# Nanobody swaps against [ribosomal protein bS18]-alanine N-acetyltransferase

The target is [ribosomal protein bS18]-alanine N-acetyltransferase from a Pseudomonadota bacterium.

Target sequence: MREHDIPSVVAIERRCYDFPWSVAVFSDCLCVGYCCWTIFQSSDMAGYGIMTVAAQECHILNICVDLEFRRQGYAGTLLDRLLESAASNCAKTAYLEVRPSNRAALKLYIGAGFTQKSARPRYYPAQNGREDALVLRKQIGRQ

Starting nanobody, numbered sequentially along the chain: QVQLQESGGGLVQAGGSLRLSCAASGNPISFLDMGWYRQAPGKEREFVAAIDSRGGTSYADSVKGRFTISRDNAKNTVYLQMNSLKPEDTAVYYCASWLLGYWGQGTQVTVSS

Here is the predicted structure of the unmutated complex.
């Protein structure tokens, strides 16, 4: 991801979220040197992923695939690329948080070898009050 | 690296108000989910309020309607407006980004009857 990609990233972000990140938020991620990846089908941006790596850990902050490109393996490809980049930067453990109700994301992460480390009770707003945040973990970088 | 510094705590009478601030330094926090937690003497640390990176908020039932969490990304700061304070709100209040494990040192809030 480069600065000139951000308008296209924000367009996808706006389709994926009721309260999307702004251009400034994505620019902040680039400025701090986070691993920011985009994936394309030909010339069309299909999605993006944001990750930080520090202290032998990586934290996946955002993976998003545009609605029309979903269920074509792009989220999995983004995840694999992020984990490869994390291992190349000496990360040994990957972490993320996800809603239990986000069944597609859970299936993706569990299928990629993530396991639940803990939960943050009633962290996320939900229609029936609050939903926990699941903290998932995967060992990486043994190679 | 992010360092979190809480301020705005103090002694206040029941029914009063305080505004806590959490100033972040080192890196922007605009892309992070942030929260406030509190710990009273002899009790476990408990969730108070959260604000996600997209502005979505959530509150513990004990503070809902009295407390408001907000953020100002331009100032790299998170706030907790506390109204209608009760003695049971007495605690050390912590600002945090729990995914990355960043915690402030805490600020004492004391509510007298």
């Amino acid at each position: 991801m480069r600065e000139h990609d951000i308008p296209s990233v924000v367009a996808i972000e706006r389709r994926c979220y009721d309260f999307p990140w702004s251009v400034a938020v994505f620019s902040d991620c680039l400025c701090v040197g986070y691993c920011c990846w985009t994936i394309f089908q030909s010339s069309d941006m299909a999605g993006y992923g944001i990750m930080t790596v520090a202290a032998q850990e990586c934290h996946i902050l955002n993976i998003c695939v545009d609605l029309e490109f979903r269920r074509q393996g792009y989220a999995g490809t983004l995840l694999d690329r992020l984990l490869e980049s994390a291992a190349s930067n000496c990360a040994k453990t990957a972490y993320l948080e996800v809603r239990p109700s986000n069944r597609a994301a859970l299936k993706l992460y569990i299928g990629a070898g993530f396991t639940q480390k803990s939960a943050r009770p009633r962290y996320y707003p939900a229609q029936n009050g609050r939903e926990d945040a699941l903290v998932l973990r995967k060992q990486i970088g043994r190679q | 690296q992010v360092q979190l510094q809480e301020s705005g705590g103090g002694l206040v009478q029941a029914g009063g108000s305080l505004r806590l601030s959490c100033a972040a330094s080192g890196n922007p926090i605009s892309f992070l989910d942030m929260g406030w937690y509190r710990q009273a003497p002899g009790k476990e640390r408990e969730f108070v309020a959260a604000i996600d990176s997209r502005g979505g908020t959530s509150y513990a039932d004990s503070v809902k309607g009295r407390f408001t969490i907000s953020r100002d990304n331009a100032k790299n700061t998170v706030y907790l407006q506390m109204n209608s304070l009760k003695p049971e709100d007495t605690a050390v209040y912590y600002c945090a980004s729990w995914l990355l494990g960043y915690w402030g040192q805490g600020t004492q809030v004391t509510v007298s009857s």

All structures and outcomes here are computed predictions, plausible but unverified by measurement.

## R54P

Introduced into the binder, R54P gives a predicted affinity below that of the starting design. In CDR2, R54 forms a salt bridge with target E13 and lies against target Y17, F19, P20 and W21. Proline has neither the charge nor the reach for this, which probably explains why the mutant cannot be placed reliably on the target. R54 stays.

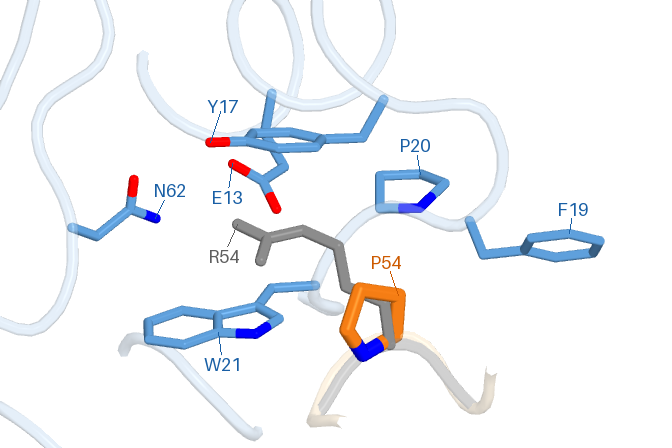
R54P overlaid on the earlier pose, with the old side chain gray, the new one orange, and target E13, Y17, F19, P20, W21 and N62 blue. The close-ups each come from a single predicted structure, whose polar contacts are dashed; some don't hold up in repeat predictions, and the text doesn't count them.

## W98T/L100F

With W98T/L100F, predicted binding is about unchanged from the starting design. In CDR3, W98 hydrogen-bonds to target E97 and rests on target R120 and Y123, whereas T98 makes just a hydrogen bond to R120. F100 keeps the leucine's contact with target H59 and adds target L61. Gains and losses may cancel, and the pair is not adopted.

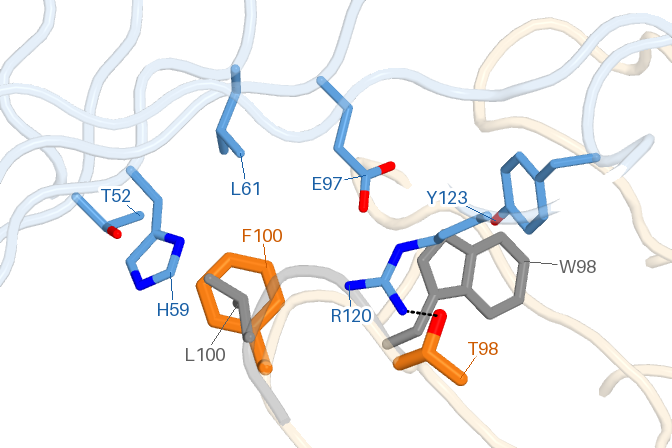
W98T/L100F beside target H59, L61, E97, R120 and Y123.

## S30N

According to the structural model, S30N decreases binding to the target. In CDR1, S30 sits against target V25 and hydrogen-bonds to target D28, both in a helix. Asparagine can also donate a hydrogen bond, but may be too long for this spot. The mutant has no dependable pose, and serine stays.

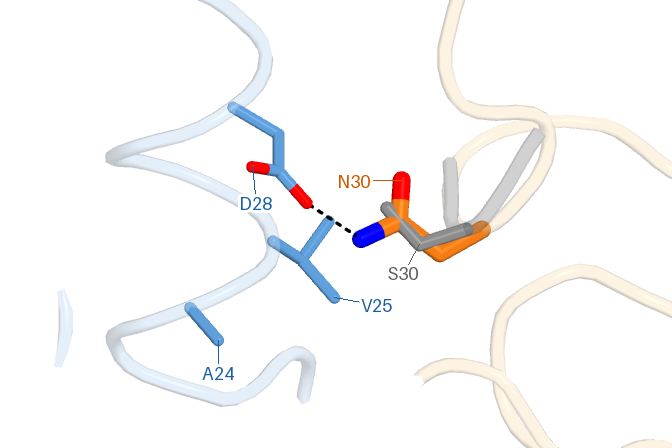
S30N near target A24, V25 and D28.

## D33N/S53W

D33N/S53W is flagged in the predictions as probably looser than the starting design. D33N removes a negative charge in CDR1 near target E97, which ought to be tolerable. S53W puts a bulky ring where a small CDR2 serine touches and hydrogen-bonds to target W21. Crowding there is a plausible cause, but the pose is uncertain and neither swap is isolated. Both are dropped.

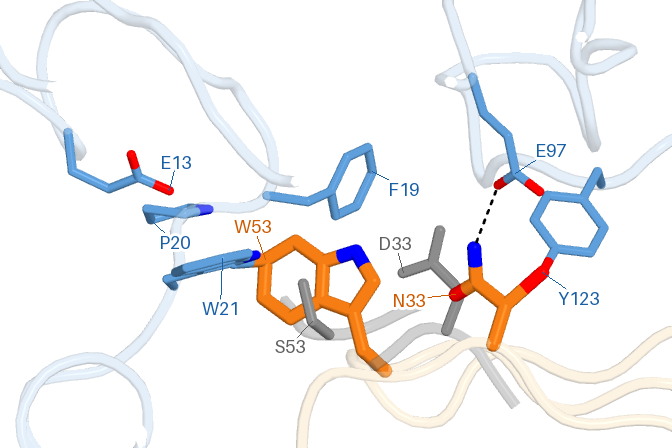
D33N/S53W with target E13, F19, P20, W21, E97 and Y123.

## G56R

Introducing G56R improves the predicted affinity. The CDR2 glycine has no consistent contact, while arginine reaches target F19 and P125, and binder R54 gains a hydrogen bond to the F19 backbone. The added packing on these loops seems to outweigh the like charge of nearby target R99. This mutant becomes the best design so far.

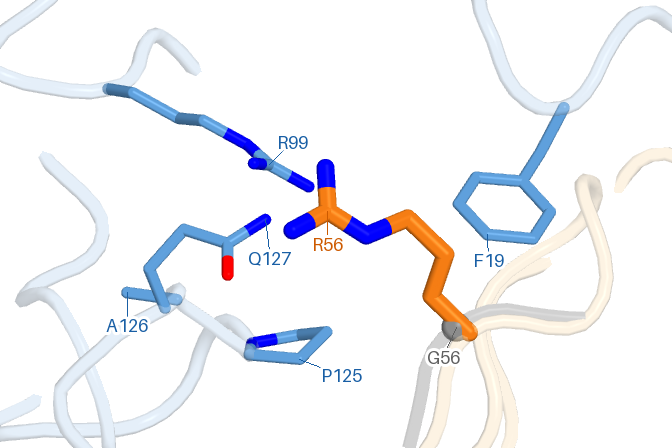
G56R among target F19, R99, P125, A126 and Q127.

## S30N/F31D/R54Q/S58A

For S30N/F31D/R54Q/S58A, modelled binding deteriorates sharply relative to the best design so far, and no credible pose emerges. F31D puts an acid where the CDR1 phenylalanine lies on target W21, D28, C29, V32 and Y34, a largely hydrophobic patch that already holds a negative charge. R54Q removes the charge paired with target E13, S30N repeats an unfavorable swap, and S58A trims a side chain touching target P125. The blame cannot be apportioned, and none is kept.

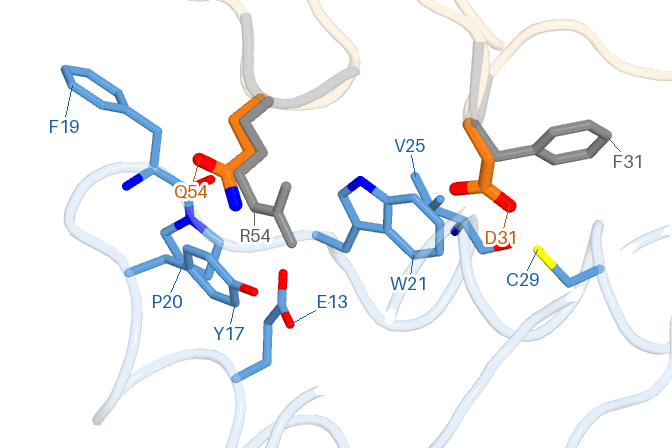
F31D and R54Q overlaid on the earlier pose, with target E13, Y17, F19, W21, V25 and C29.

## F31P

The structural model indicates that F31P increases binding. Proline keeps the contacts with target W21 and C29, gives up D28, V32 and Y34, and adds L61. Nearby, binder S30 now meets target V25 and binder L32 meets target L61. A compact, rigid, nonpolar residue may help CDR1 settle against this surface. F31P joins G56R in the best design so far.

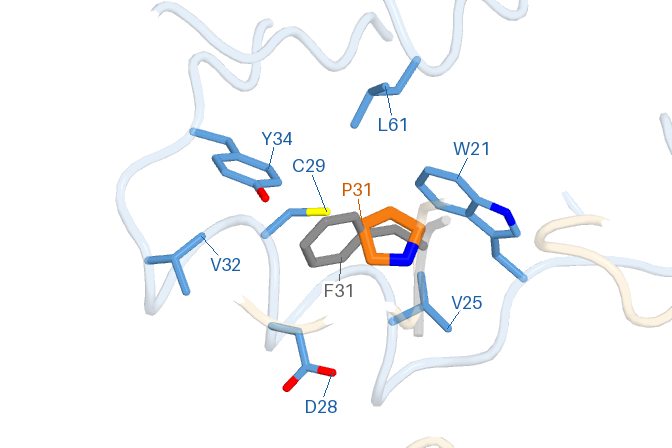
F31P with target W21, V25, D28, C29, V32, Y34 and L61.

## R54Y/Y59R

R54Y/Y59R is flagged as probably far looser, in the model, than the best design so far. Tyrosine might suit the aromatic residues around binder position 54, but it cannot form the salt bridge to target E13. Binder Y59 makes a backbone hydrogen bond to target R130, so arginine there could bring like charges together. Without a trustworthy pose, both explanations are tentative. The pair is discarded.

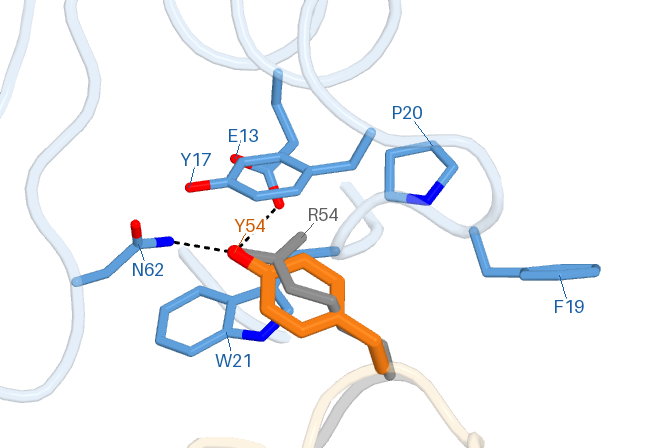
R54Y beside target E13, Y17, F19, P20, W21 and N62.

## T57E

Placed in the binder, T57E leaves the predicted affinity roughly conserved. Threonine and glutamate alike only graze target P125, so this CDR2 side chain appears to matter little. A new contact between binder A50 and target Y123 brings no evident benefit, and the swap is not carried forward.

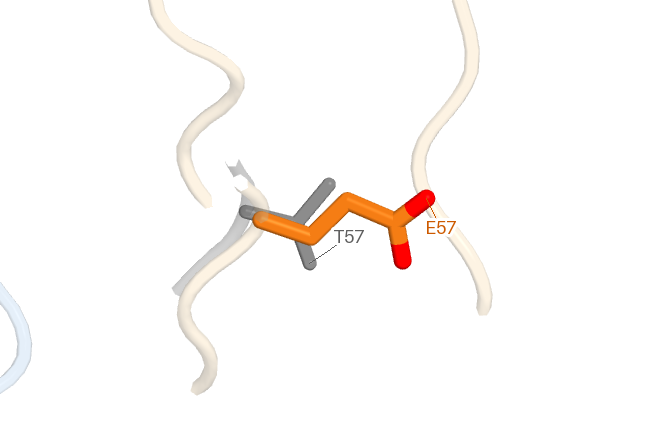
T57E, with no target residue close enough to be drawn.

## N27S/P28K/D33E/R54W

With N27S/P28K/D33E/R54W, computed binding falls far below the best design so far. The CDR1 contacts at the swapped positions change little: S27 skims target V32, K28 rests on target D28 and V32 as proline does, and E33 keeps a negative charge near target E97. W54 lies against target Y17, P20, W21 and N62, but offers E13 a hydrogen bond in place of a salt bridge. Binder R56 also loses target F19. The missing charge at 54 is a likely contributor, though it is not isolated here. All four swaps are dropped.

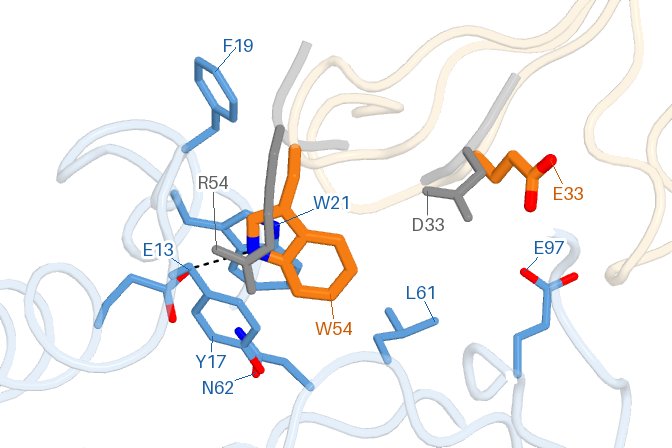
R54W and D33E with target E13, Y17, F19, W21, N62 and E97.

## R54I

According to the model, R54I greatly decreases binding. Isoleucine is short, branched and uncharged, and the mutant finds no convincing position on the target. This single swap suggests that hydrophobicity is not enough beside target Y17, F19 and W21, and that the site favors a long side chain carrying a positive charge to E13. R54 stays.

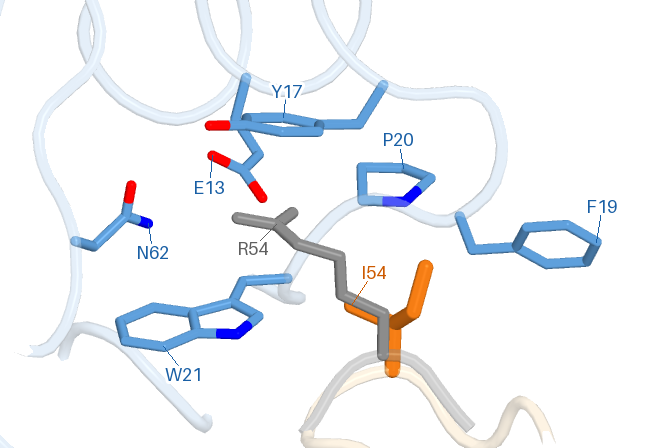
R54I overlaid on the earlier pose, near target E13, Y17, F19 and W21.

## D33K/L99Q

The predictions flag D33K/L99Q as probably tighter than the best design so far. K33 replaces a like-charge pairing with a salt bridge to target E97. In CDR3, L99 touches target H59, L96 and E97, while Q99 lies against H59 and L61 and makes a backbone hydrogen bond to H59.

The pose shifts, bringing binder Y37, R56 and W103 onto target P125, R99 and Y123, respectively, and drawing binder L100 away from H59. Charge reversal is an attractive explanation, but the two swaps are not separated. Both are carried forward.

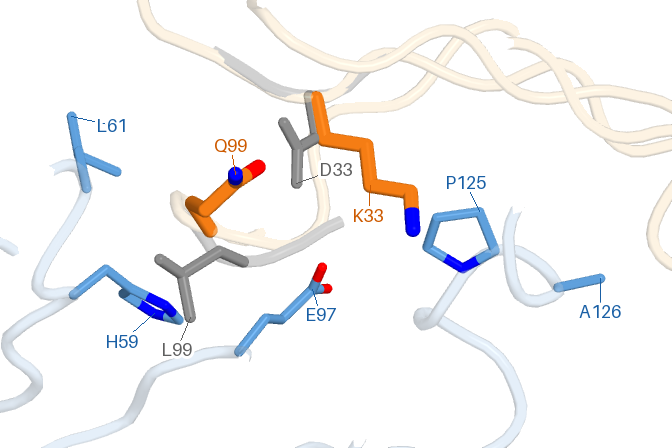
D33K/L99Q, with the earlier binder overlaid on the mutant's pose, beside target H59, L61, E97 and P125.

## N27S/P31I/S58R/Q99D

Introduced together, N27S/P31I/S58R/Q99D give a severely compromised predicted affinity, with no reliable pose. P31I removes the rigid ring lying on target W21, C29 and L61, and Q99D puts a charge where glutamine meets target H59 and L61. N27S shortens a side chain touching target V32, while S58R adds bulk near target N128 and G129. Any of these could contribute, and none is retained.

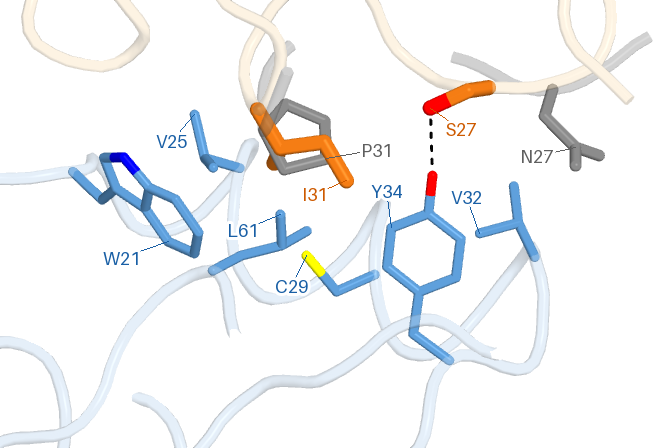
P31I and N27S with target W21, V25, C29, V32, Y34 and L61.

## L32W

For L32W, predicted binding deteriorates relative to the best design so far. The CDR1 leucine touches only target L61. Tryptophan keeps that contact, adds target Y34, T52 and H59, and hydrogen-bonds to Y34. These richer contacts do not explain the loss. The mutant is set aside.

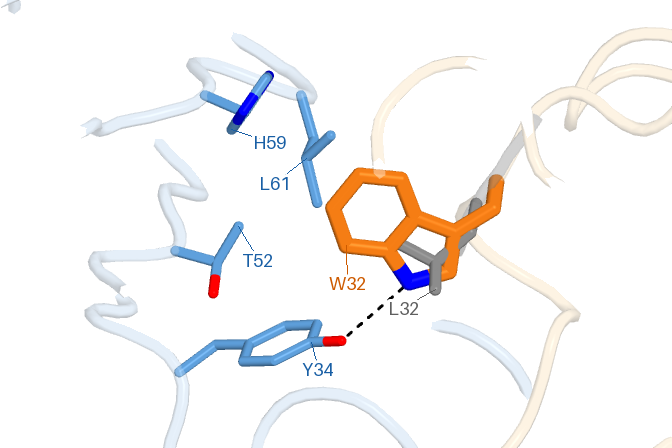
L32W beside target Y34, T52, H59 and L61.

## L32W/T57A/W98T/L100F

In the structural model, L32W/T57A/W98T/L100F increases binding over the best design so far. The pose shifts, and W32 hydrogen-bonds to target Y34 in place of the leucine's contact with L61. F100 settles on target T52 and H59, which L100 only brushes. T98 gives up the tryptophan's hydrogen bond to target E97 and scarcely reaches Y124, while A57, like T57, has no stable contact. Binder Q99 loses its hydrogen bond to H59.

L32W alone is unfavorable, and W98T/L100F is neutral in the starting design, so the gain seems to depend on context. A smaller residue at 98 may allow a pose that suits both new aromatic rings. All four swaps are kept.

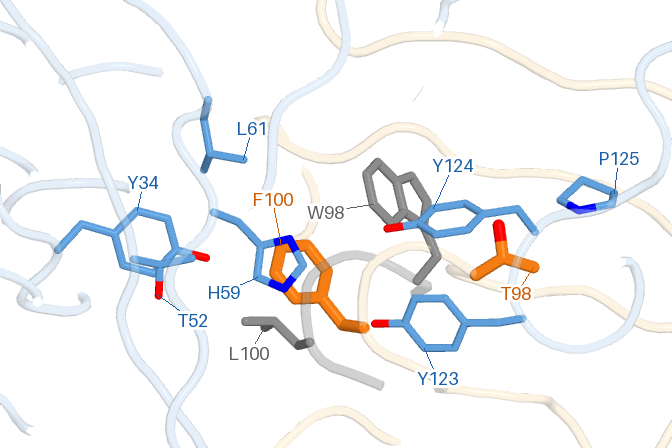
W98T and L100F with target Y34, T52, H59, L61, Y123 and Y124.

## F31P/L32W/D33K/G56R/T57A/W98T/L99Q/L100F

These accumulated swaps make the best design overall, which is predicted to bind far better than the start and has a confidently modelled interface.

Final sequence: QVQLQESGGGLVQAGGSLRLSCAASGNPISPWKMGWYRQAPGKEREFVAAIDSRGRASYADSVKGRFTISRDNAKNTVYLQMNSLKPEDTAVYYCASTQFGYWGQGTQVTVSS

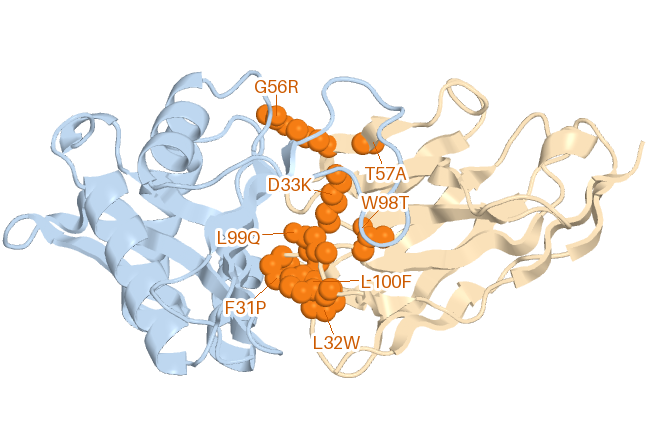
The whole final complex, with the target pale blue, the binder pale orange and the side chains that differ from the start as orange spheres.

## What the target wants from a binder

The predictions most consistently favor arginine at binder position 54, paired with target E13 and lying against Y17, F19 and W21. Elsewhere in CDR2, the favored design keeps a small hydrogen-bonding serine at 53 against target W21 and adds an arginine at 56 that reaches target F19. Position 57 appears tolerant.

In CDR1, the predictions favor serine at 30 for target D28 and compact proline at 31 for target W21 and C29, with binder P28 resting on the same helix. Lysine at 33, opposite target E97, is supported together with glutamine at 99. Tryptophan at 32 for target Y34 and phenylalanine at 100 for target T52 and H59 are favored only as a set with T57A and W98T.

The predictions argue against replacing R54, lengthening S30 to asparagine or adding W32 alone. On weaker evidence from combined swaps, they also discourage bulk at 53, aspartate or isoleucine at 31, and aspartate at 99. Extra contacts do not by themselves mean tighter predicted binding, so each swap is best judged in the design that will carry it.